# Fitting a nanobody to a Bacillota peptidase

The surface this nanobody covers is made of helices and connecting loops, with aromatic and aliphatic side chains set among many acidic ones. It belongs to a peptidase from Bacillota, and the sequence may represent just one domain. Structures and outcomes here are all computed, with no assay behind them.

Target sequence: MKPLSSWIRVAEKKRRFSDKFGYNPTAPREIIFGPQEQSDYYENLLDKSLSENFDYLEIEYGWNADQIRERIEKEKYIFYDC

Starting nanobody: QVQLQESGGGLVQAGDSLRLSCAASGRTSSIKLMGWFRQAPGKEREFVAASSRRTRYADSVKGRFTISRNNAKNTVYLQMNSLKPEDTAVYYCVAISNLSVGSLLSPDAYDYWGQGTQVTVSS

This is the structural model for those sequences.
């Protein structure tokens, strides 16, 4: 799991990504709380997307704005119902 | 385990249009991205365009070339408008099933290559 200071760095990259590609690439809980190798890979794809102007997150994970919005709503319902 | 077959190449004059097609067969459900590279005589292979849900173009073709897909047929197209003599090259269809650590602008990132189709643009 990434340390908090690393997630502050990731937040800056997500903002830049959102400006460039038009959606917030919010990572699912499996990436945030999973092995650091998995969240490091996610950050690497953010970096490649920003440097190459190519949405690597969409290619790897299949993400788009609608899909992330739906996932966030599901996660709210799961948490809310617990 | 994925085969790519290009078609649509030929000889045209500057200013003409041409449409390339590439059909994928085999384990097509594993394909994450399809695209096009080209190689002019004596030059390195050069990224042209790629398509997933988004499109990406080399600066030299942006605004003139359009990549599109027919997912039902596992086919990608390259519509080439306002062709110039410098567009003369062998055009290769490319695909990947797994992202590598390398750049998608590099030929080394692509697992599958077609045999190529010649496009010649005369002045």
């Amino acid at each position: 799991m990434k340390p908090l200071s690393s997630w502050i760095r990731v937040a800056e990259k997500k903002r830049r990504f959102s400006d460039k590609f038009g959606y917030n690439p919010t990572a699912p809980r499996e990436i945030i709380f999973g092995p650091q190798e998995q969240s490091d890979y996610y950050e690497n794809l953010l970096d490649k997307s920003l440097s190459e102007n190519f949405d690597y997150l969409e290619i790897e994970y299949g993400w788009n704005a609608d899909q992330i919005r739906e996932r966030i709503e599901k996660e709210k319902y799961i948490f809310y119902d617990c | 385990q994925v085969q790519l077959q290009e078609s649509g190449g030929g000889l045209v004059q500057a200013g003409d249009s041409l449409r390339l097609s590439c059909a994928a067969s085999g384990r097509t459900s594993s394909i994450k991205l399809m695209g096009w590279f080209r190689q002019a005589p004596g030059k390195e292979r050069e990224f042209v365009a790629a398509s997933s849900r988004r499109t990406r173009y080399a600066d030299s073709v942006k605004g003139r070339f359009t990549i599109s897909r027919n997912n039902a047929k596992n086919t990608v197209y390259l519509q080439m408008n306002s062709l110039k003599p410098e567009d003369t090259a062998v055009y290769y269809c490319v695909a990947i099933s797994n992202l590598s650590v390398g750049s998608l602008l590099s030929p080394d990132a692509y697992d599958y290559w077609g045999q190529g189709t010649q496009v010649t643009v005369s002045s």

Numbering runs sequentially along each chain, not by an antibody scheme. Every substitution is in the binder, and each trial is made from and compared with the best design so far, initially the starting nanobody.

## CDR1 and the nearby target surface

If the binder carried L33G, would it bind more strongly? No, binding is predicted to weaken greatly. The binder's L33 rests against the target's F54 and I59, whereas the variant cannot be placed reliably. Glycine probably leaves a hole over these hydrophobic residues.

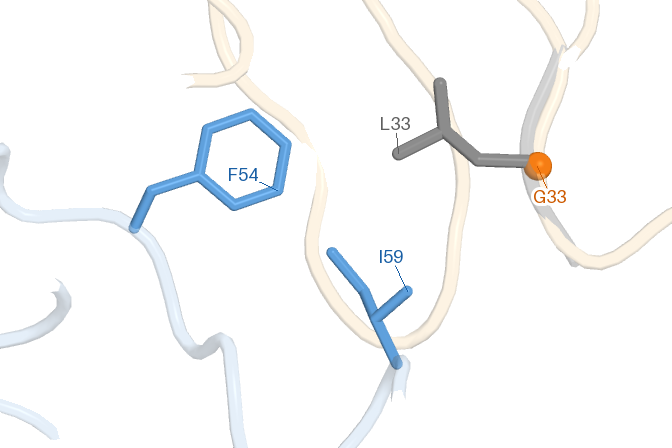
L33G overlaid on the earlier pose near target F54 and I59, with the old side chain gray, the new one orange and target residues blue. In every panel, a dashed line is a polar contact in that particular model; some don't hold up in repeat predictions, and the text doesn't count them.

Does K32V do anything to binding? Yes, it sharply weakens predicted binding. The binder's K32 forms a salt bridge with target E60, and with valine no dependable pose emerges. A short, uncharged side chain presumably suits this acidic edge less well.

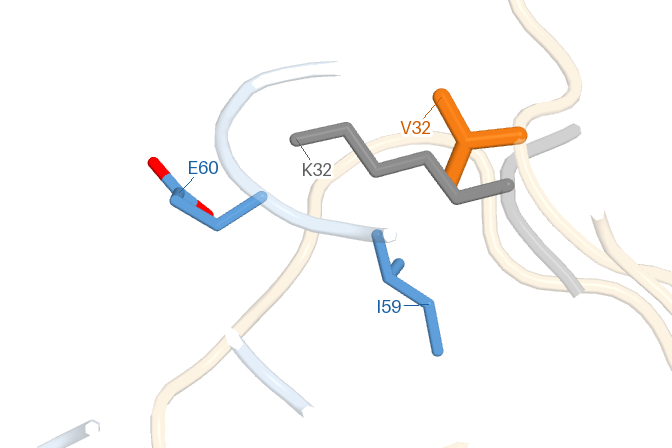
K32V beside target I59 and E60.

Does L33D improve or worsen binding? It worsens it severely in the prediction, leaving the binder's position uncertain. Aspartate is near leucine in size, but burying its charge against target F54 and I59 would probably be costly.

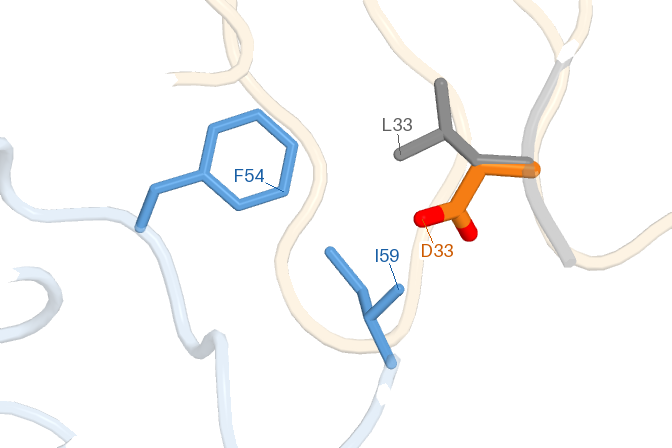
L33D overlaid on the earlier pose near target F54 and I59.

## CDR3 and the neighboring binder loops

Should we worry about making N98R and L99G together? Yes, binding is predicted to worsen, and no reliable pose remains. The binder's N98 has no consistent target partner, while its L99 nestles against target Y56, I59 and E60. Losing that packing is the likelier cause, though neither substitution is tested alone.

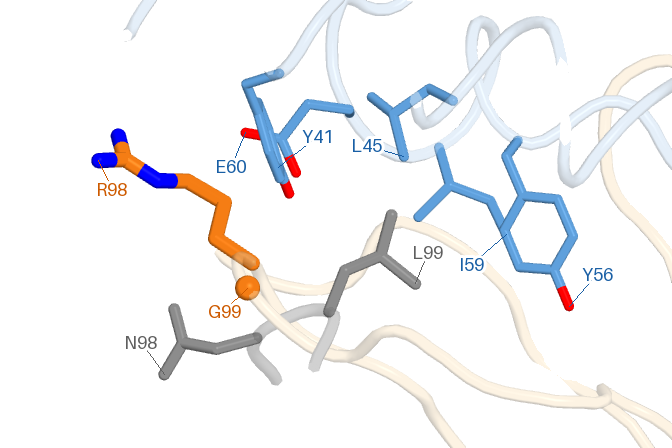
N98R and L99G with target Y41, L45, Y56, I59 and E60.

Would R56A with L99G strengthen the grip? No, the modelled grip is far weaker, with no settled placement. Besides giving up the leucine, this variant loses the binder's R56, which lies against target F54 and hydrogen-bonds to the backbone of target E52. Trimming both probably removes too much contact.

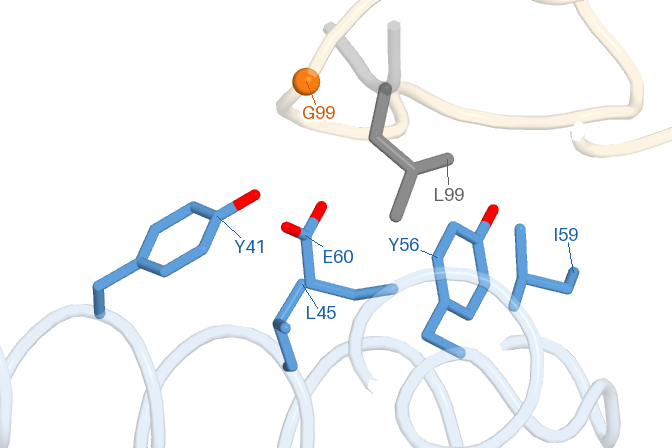
L99G overlaid on the earlier pose near target Y41, L45, Y56, I59 and E60.

Weaker or stronger: the binder with L33F and R53E? Much weaker, by prediction, and its pose is unresolved. The binder's R53 lies along target E58 and hydrogen-bonds with it and with target G62, so glutamate would bring like charges together. Phenylalanine may also crowd the space L33 fills, but the effects cannot be separated.

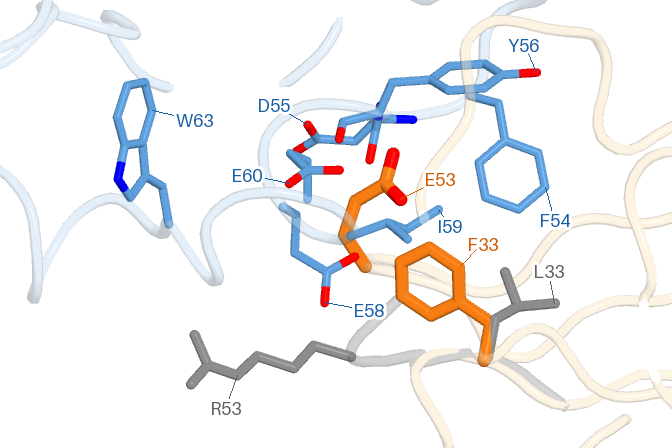
L33F and R53E overlaid on the earlier pose near target F54, D55, Y56, E58, I59, E60 and W63.

If the binder carried V101P, would binding get stronger? No, it is expected to stay about the same. Valine and proline both hydrogen-bond to target K48 through the binder's backbone, which suggests the side chain contributes little. The substitution is not kept.

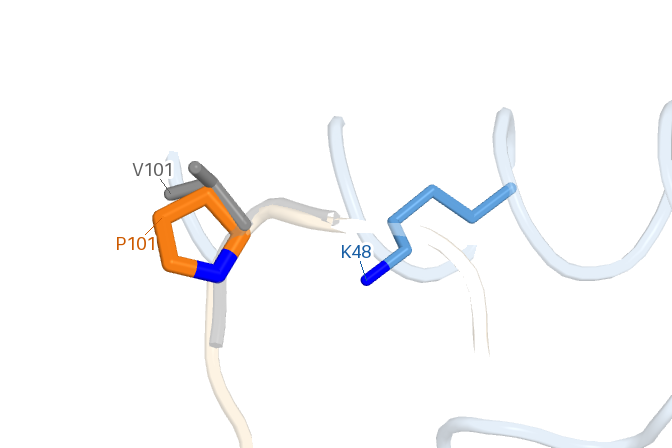
V101P beside target K48.

Do K32E and S52E together affect binding? Yes, they weaken it heavily in the model, which finds no convincing pose. The binder's K32 pairs with target E60, and its S52 hydrogen-bonds to target E58. Each new glutamate would face another acid, making repulsion a plausible cause.

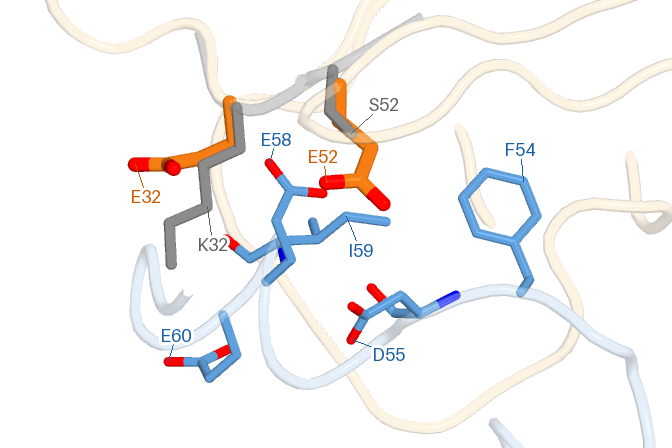
K32E and S52E overlaid on the earlier pose near target F54, D55, E58, I59 and E60.

Is S103D a help or a hindrance? A hindrance: predicted binding falls and the pose becomes uncertain. The binder's S103 hydrogen-bonds to target E52. Aspartate replaces a hydroxyl that can donate to that carboxylate with a charge likely to repel it.

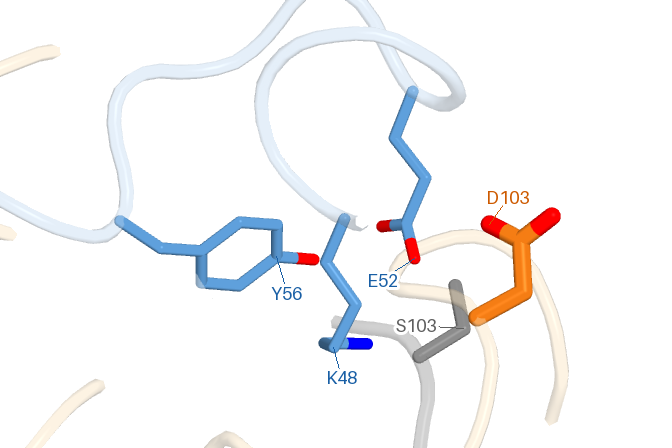
S103D near target K48, E52 and Y56.

Might N98R with V101G wreck binding? No, the pair is predicted to enhance it. The binder's R98, like the asparagine, has no lasting target contact, and its G101 keeps the backbone bond to target K48. Elsewhere, binder F47 and L105 come to rest on target F54, and binder R53 on target N64. Meanwhile, binder K32 loses its salt bridge and binder L33 its contact with target F54.

The binder may settle differently, but the direct contacts do not explain the gain or show which substitution supplies it. Both are carried forward into the best design so far.

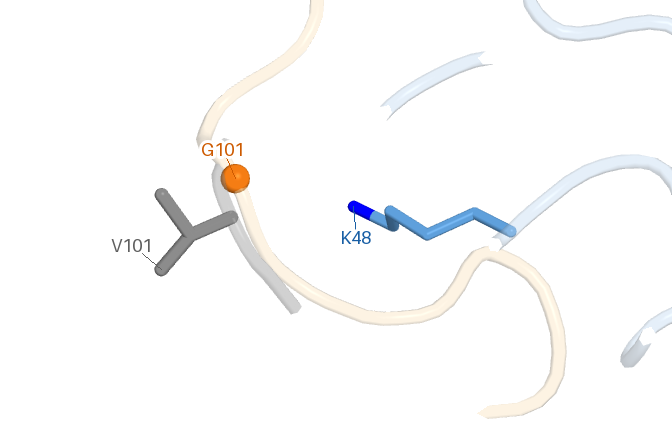
V101G beside target K48.

## CDR2 along the target's loop

Would R56Y tighten the binder's hold? Yes, it strengthens predicted binding. In the best design so far, the binder's R56 lies against target N53 and F54 and hydrogen-bonds to the backbone of target E52 and N53. Tyrosine keeps the packing but bonds to the backbone of target D55 instead.

Binder R54 also gains a salt bridge with target D55, while binder A50 and R53 lose contact with target F54 and N64, respectively. A rigid ring tipped with a hydroxyl may fit this loop better than a flexible arginine. R56Y is carried forward.

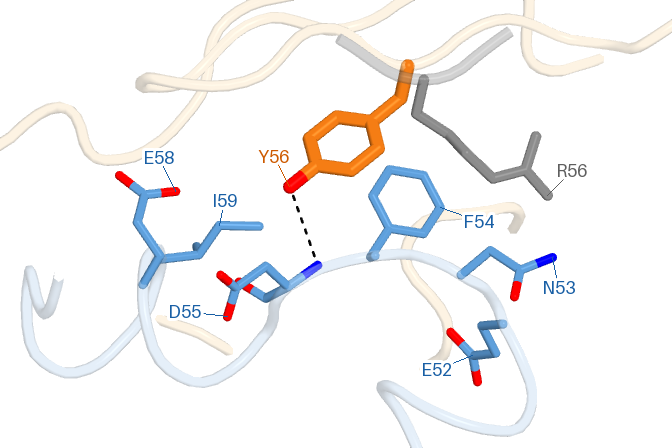
R56Y near target E52, N53, F54, D55, E58 and I59.

Stronger or weaker with S52A and Y56I? Far weaker in the prediction, with no trustworthy pose. Alanine cannot make the binder serine's hydrogen bond to target E58, and isoleucine lacks the tyrosine's ring and hydroxyl. Either loss could contribute.

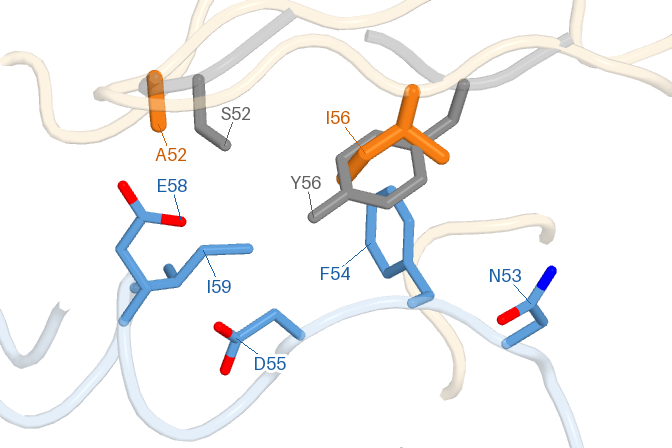
S52A and Y56I near target N53, F54, D55, E58 and I59.

If the binder carried Y56S alone, would binding improve? No, it is predicted to weaken. Serine still touches target F54 but loses the packing on target N53 and the bond to the target's D55 backbone. New packing of binder R54 on target D55 apparently does not compensate. A hydroxyl seems to need the ring's reach and surface here.

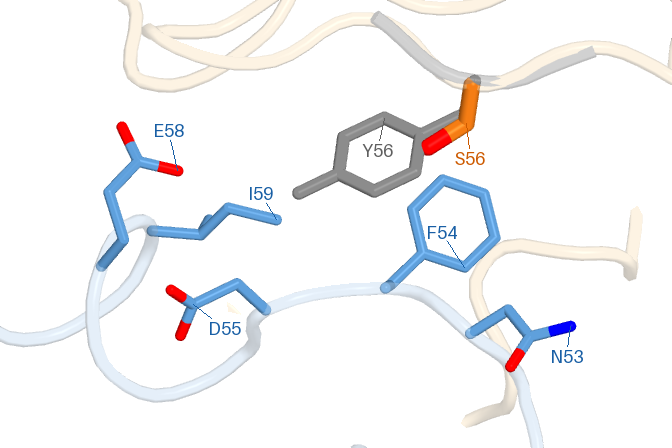
Y56S near target N53, F54, D55, E58 and I59.

## The CDR3 and CDR2 contacts with the target's helices

Does G101S do anything at all? Not really, it looks neutral in the model. Serine preserves the backbone hydrogen bond to target K48, again suggesting that this contact accepts several side chains. Glycine stays.

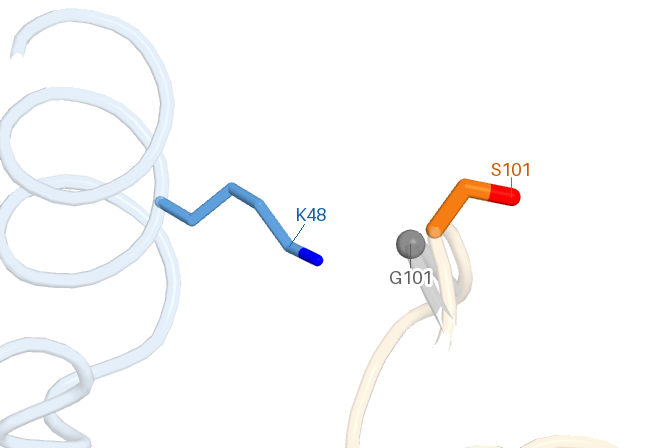
G101S beside target K48.

Do S100N and L104Y improve or worsen binding? They are predicted to improve it. Binder position 100 has no regular target contact before or after. The binder's Y104, like the leucine, sits against target F54 and Y56 and bonds to the latter through its own backbone.

Binder L33 regains target F54, and binder L99 reaches target L45. Binder F47 leaves target F54, while binder K32 and R54 lose hydrogen bonds to the backbone of target E60 and F21, respectively. A broader ring may suit this aromatic patch, although neither substitution is isolated. Both join the best design so far.

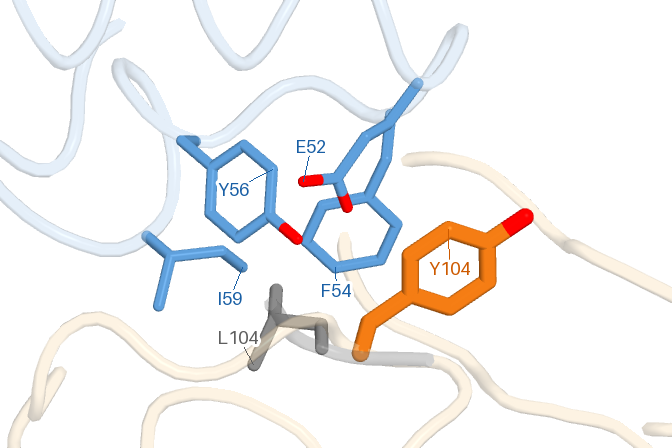
L104Y near target E52, F54, Y56 and I59.

Is there reason to worry about G101Y with Y104F? Yes, modelled binding worsens. Both positions keep their target contacts, but binder L99 no longer reaches target L45. Added bulk at binder position 101 or the missing hydroxyl at 104 might shift the loop, though the contacts cannot say which.

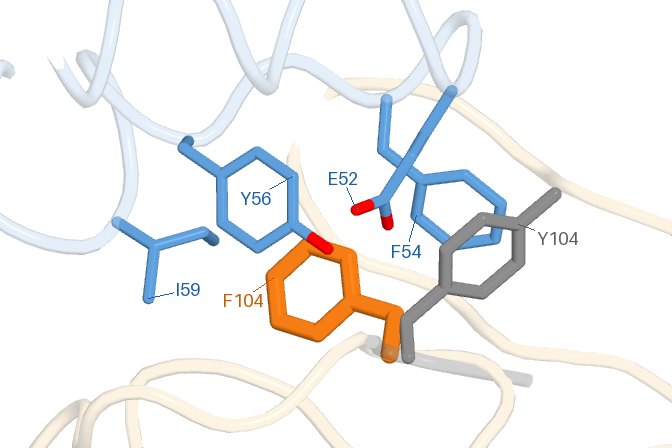
Y104F near target E52, F54, Y56 and I59.

Would S52G strengthen the grip? No, the predicted grip weakens. The binder's S52 hydrogen-bonds to target E58, whereas glycine only grazes that residue. Made alone, this substitution points to a useful role for the serine hydroxyl, though extra loop flexibility could also matter.

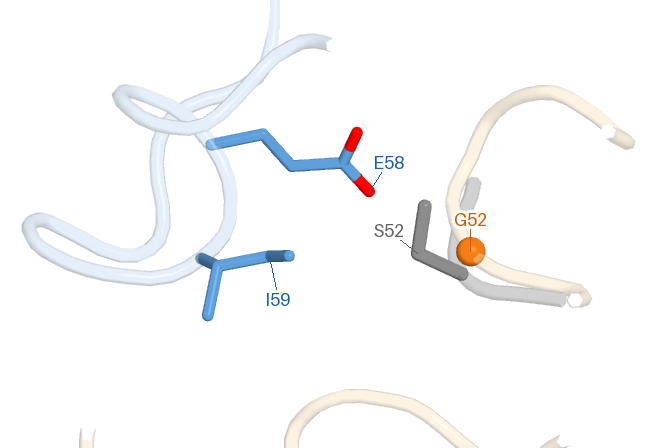
S52G beside target E58 and I59.

## The interface as a whole

The best design overall carries R56Y, N98R, S100N, V101G and L104Y. It is predicted to bind far better than the starting nanobody, with moderate confidence in the modelled interface.

Its sequence: QVQLQESGGGLVQAGDSLRLSCAASGRTSSIKLMGWFRQAPGKEREFVAASSRRTYYADSVKGRFTISRNNAKNTVYLQMNSLKPEDTAVYYCVAISRLNGGSYLSPDAYDYWGQGTQVTVSS

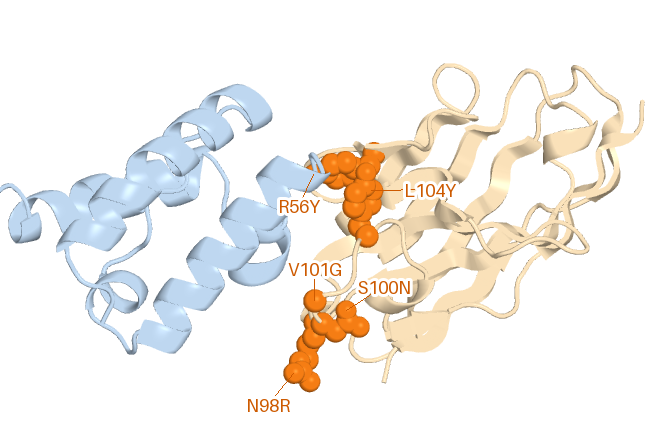
The final complex, with the target pale blue, the binder pale orange and side chains that differ from the start as orange spheres.

The predictions favor a binder that covers the target's F54, Y56 and I59 with hydrophobic side chains. Binder L33 and Y104 serve this patch, as does binder L99, which also reaches target L45 and was only ever replaced alongside another substitution. At binder position 56, tyrosine is favored over arginine and serine, combining packing on target F54 with a bond to the target's D55 backbone.

Around that patch, the predictions favor hydrogen-bond donors facing the target's acids: binder S52 for target E58, and binder S103 for target E52. Binder K32 and R53 are worth retaining, although the lysine ends up contacting target I59 without its original salt bridge. Binder position 101 meets target K48 through its backbone and appears tolerant of small residues and proline.

The changes to avoid, on these predictions, are shrinking the side chains that cover the hydrophobic patch, burying a charge against it, and placing acidic residues opposite target E52, E58 or E60.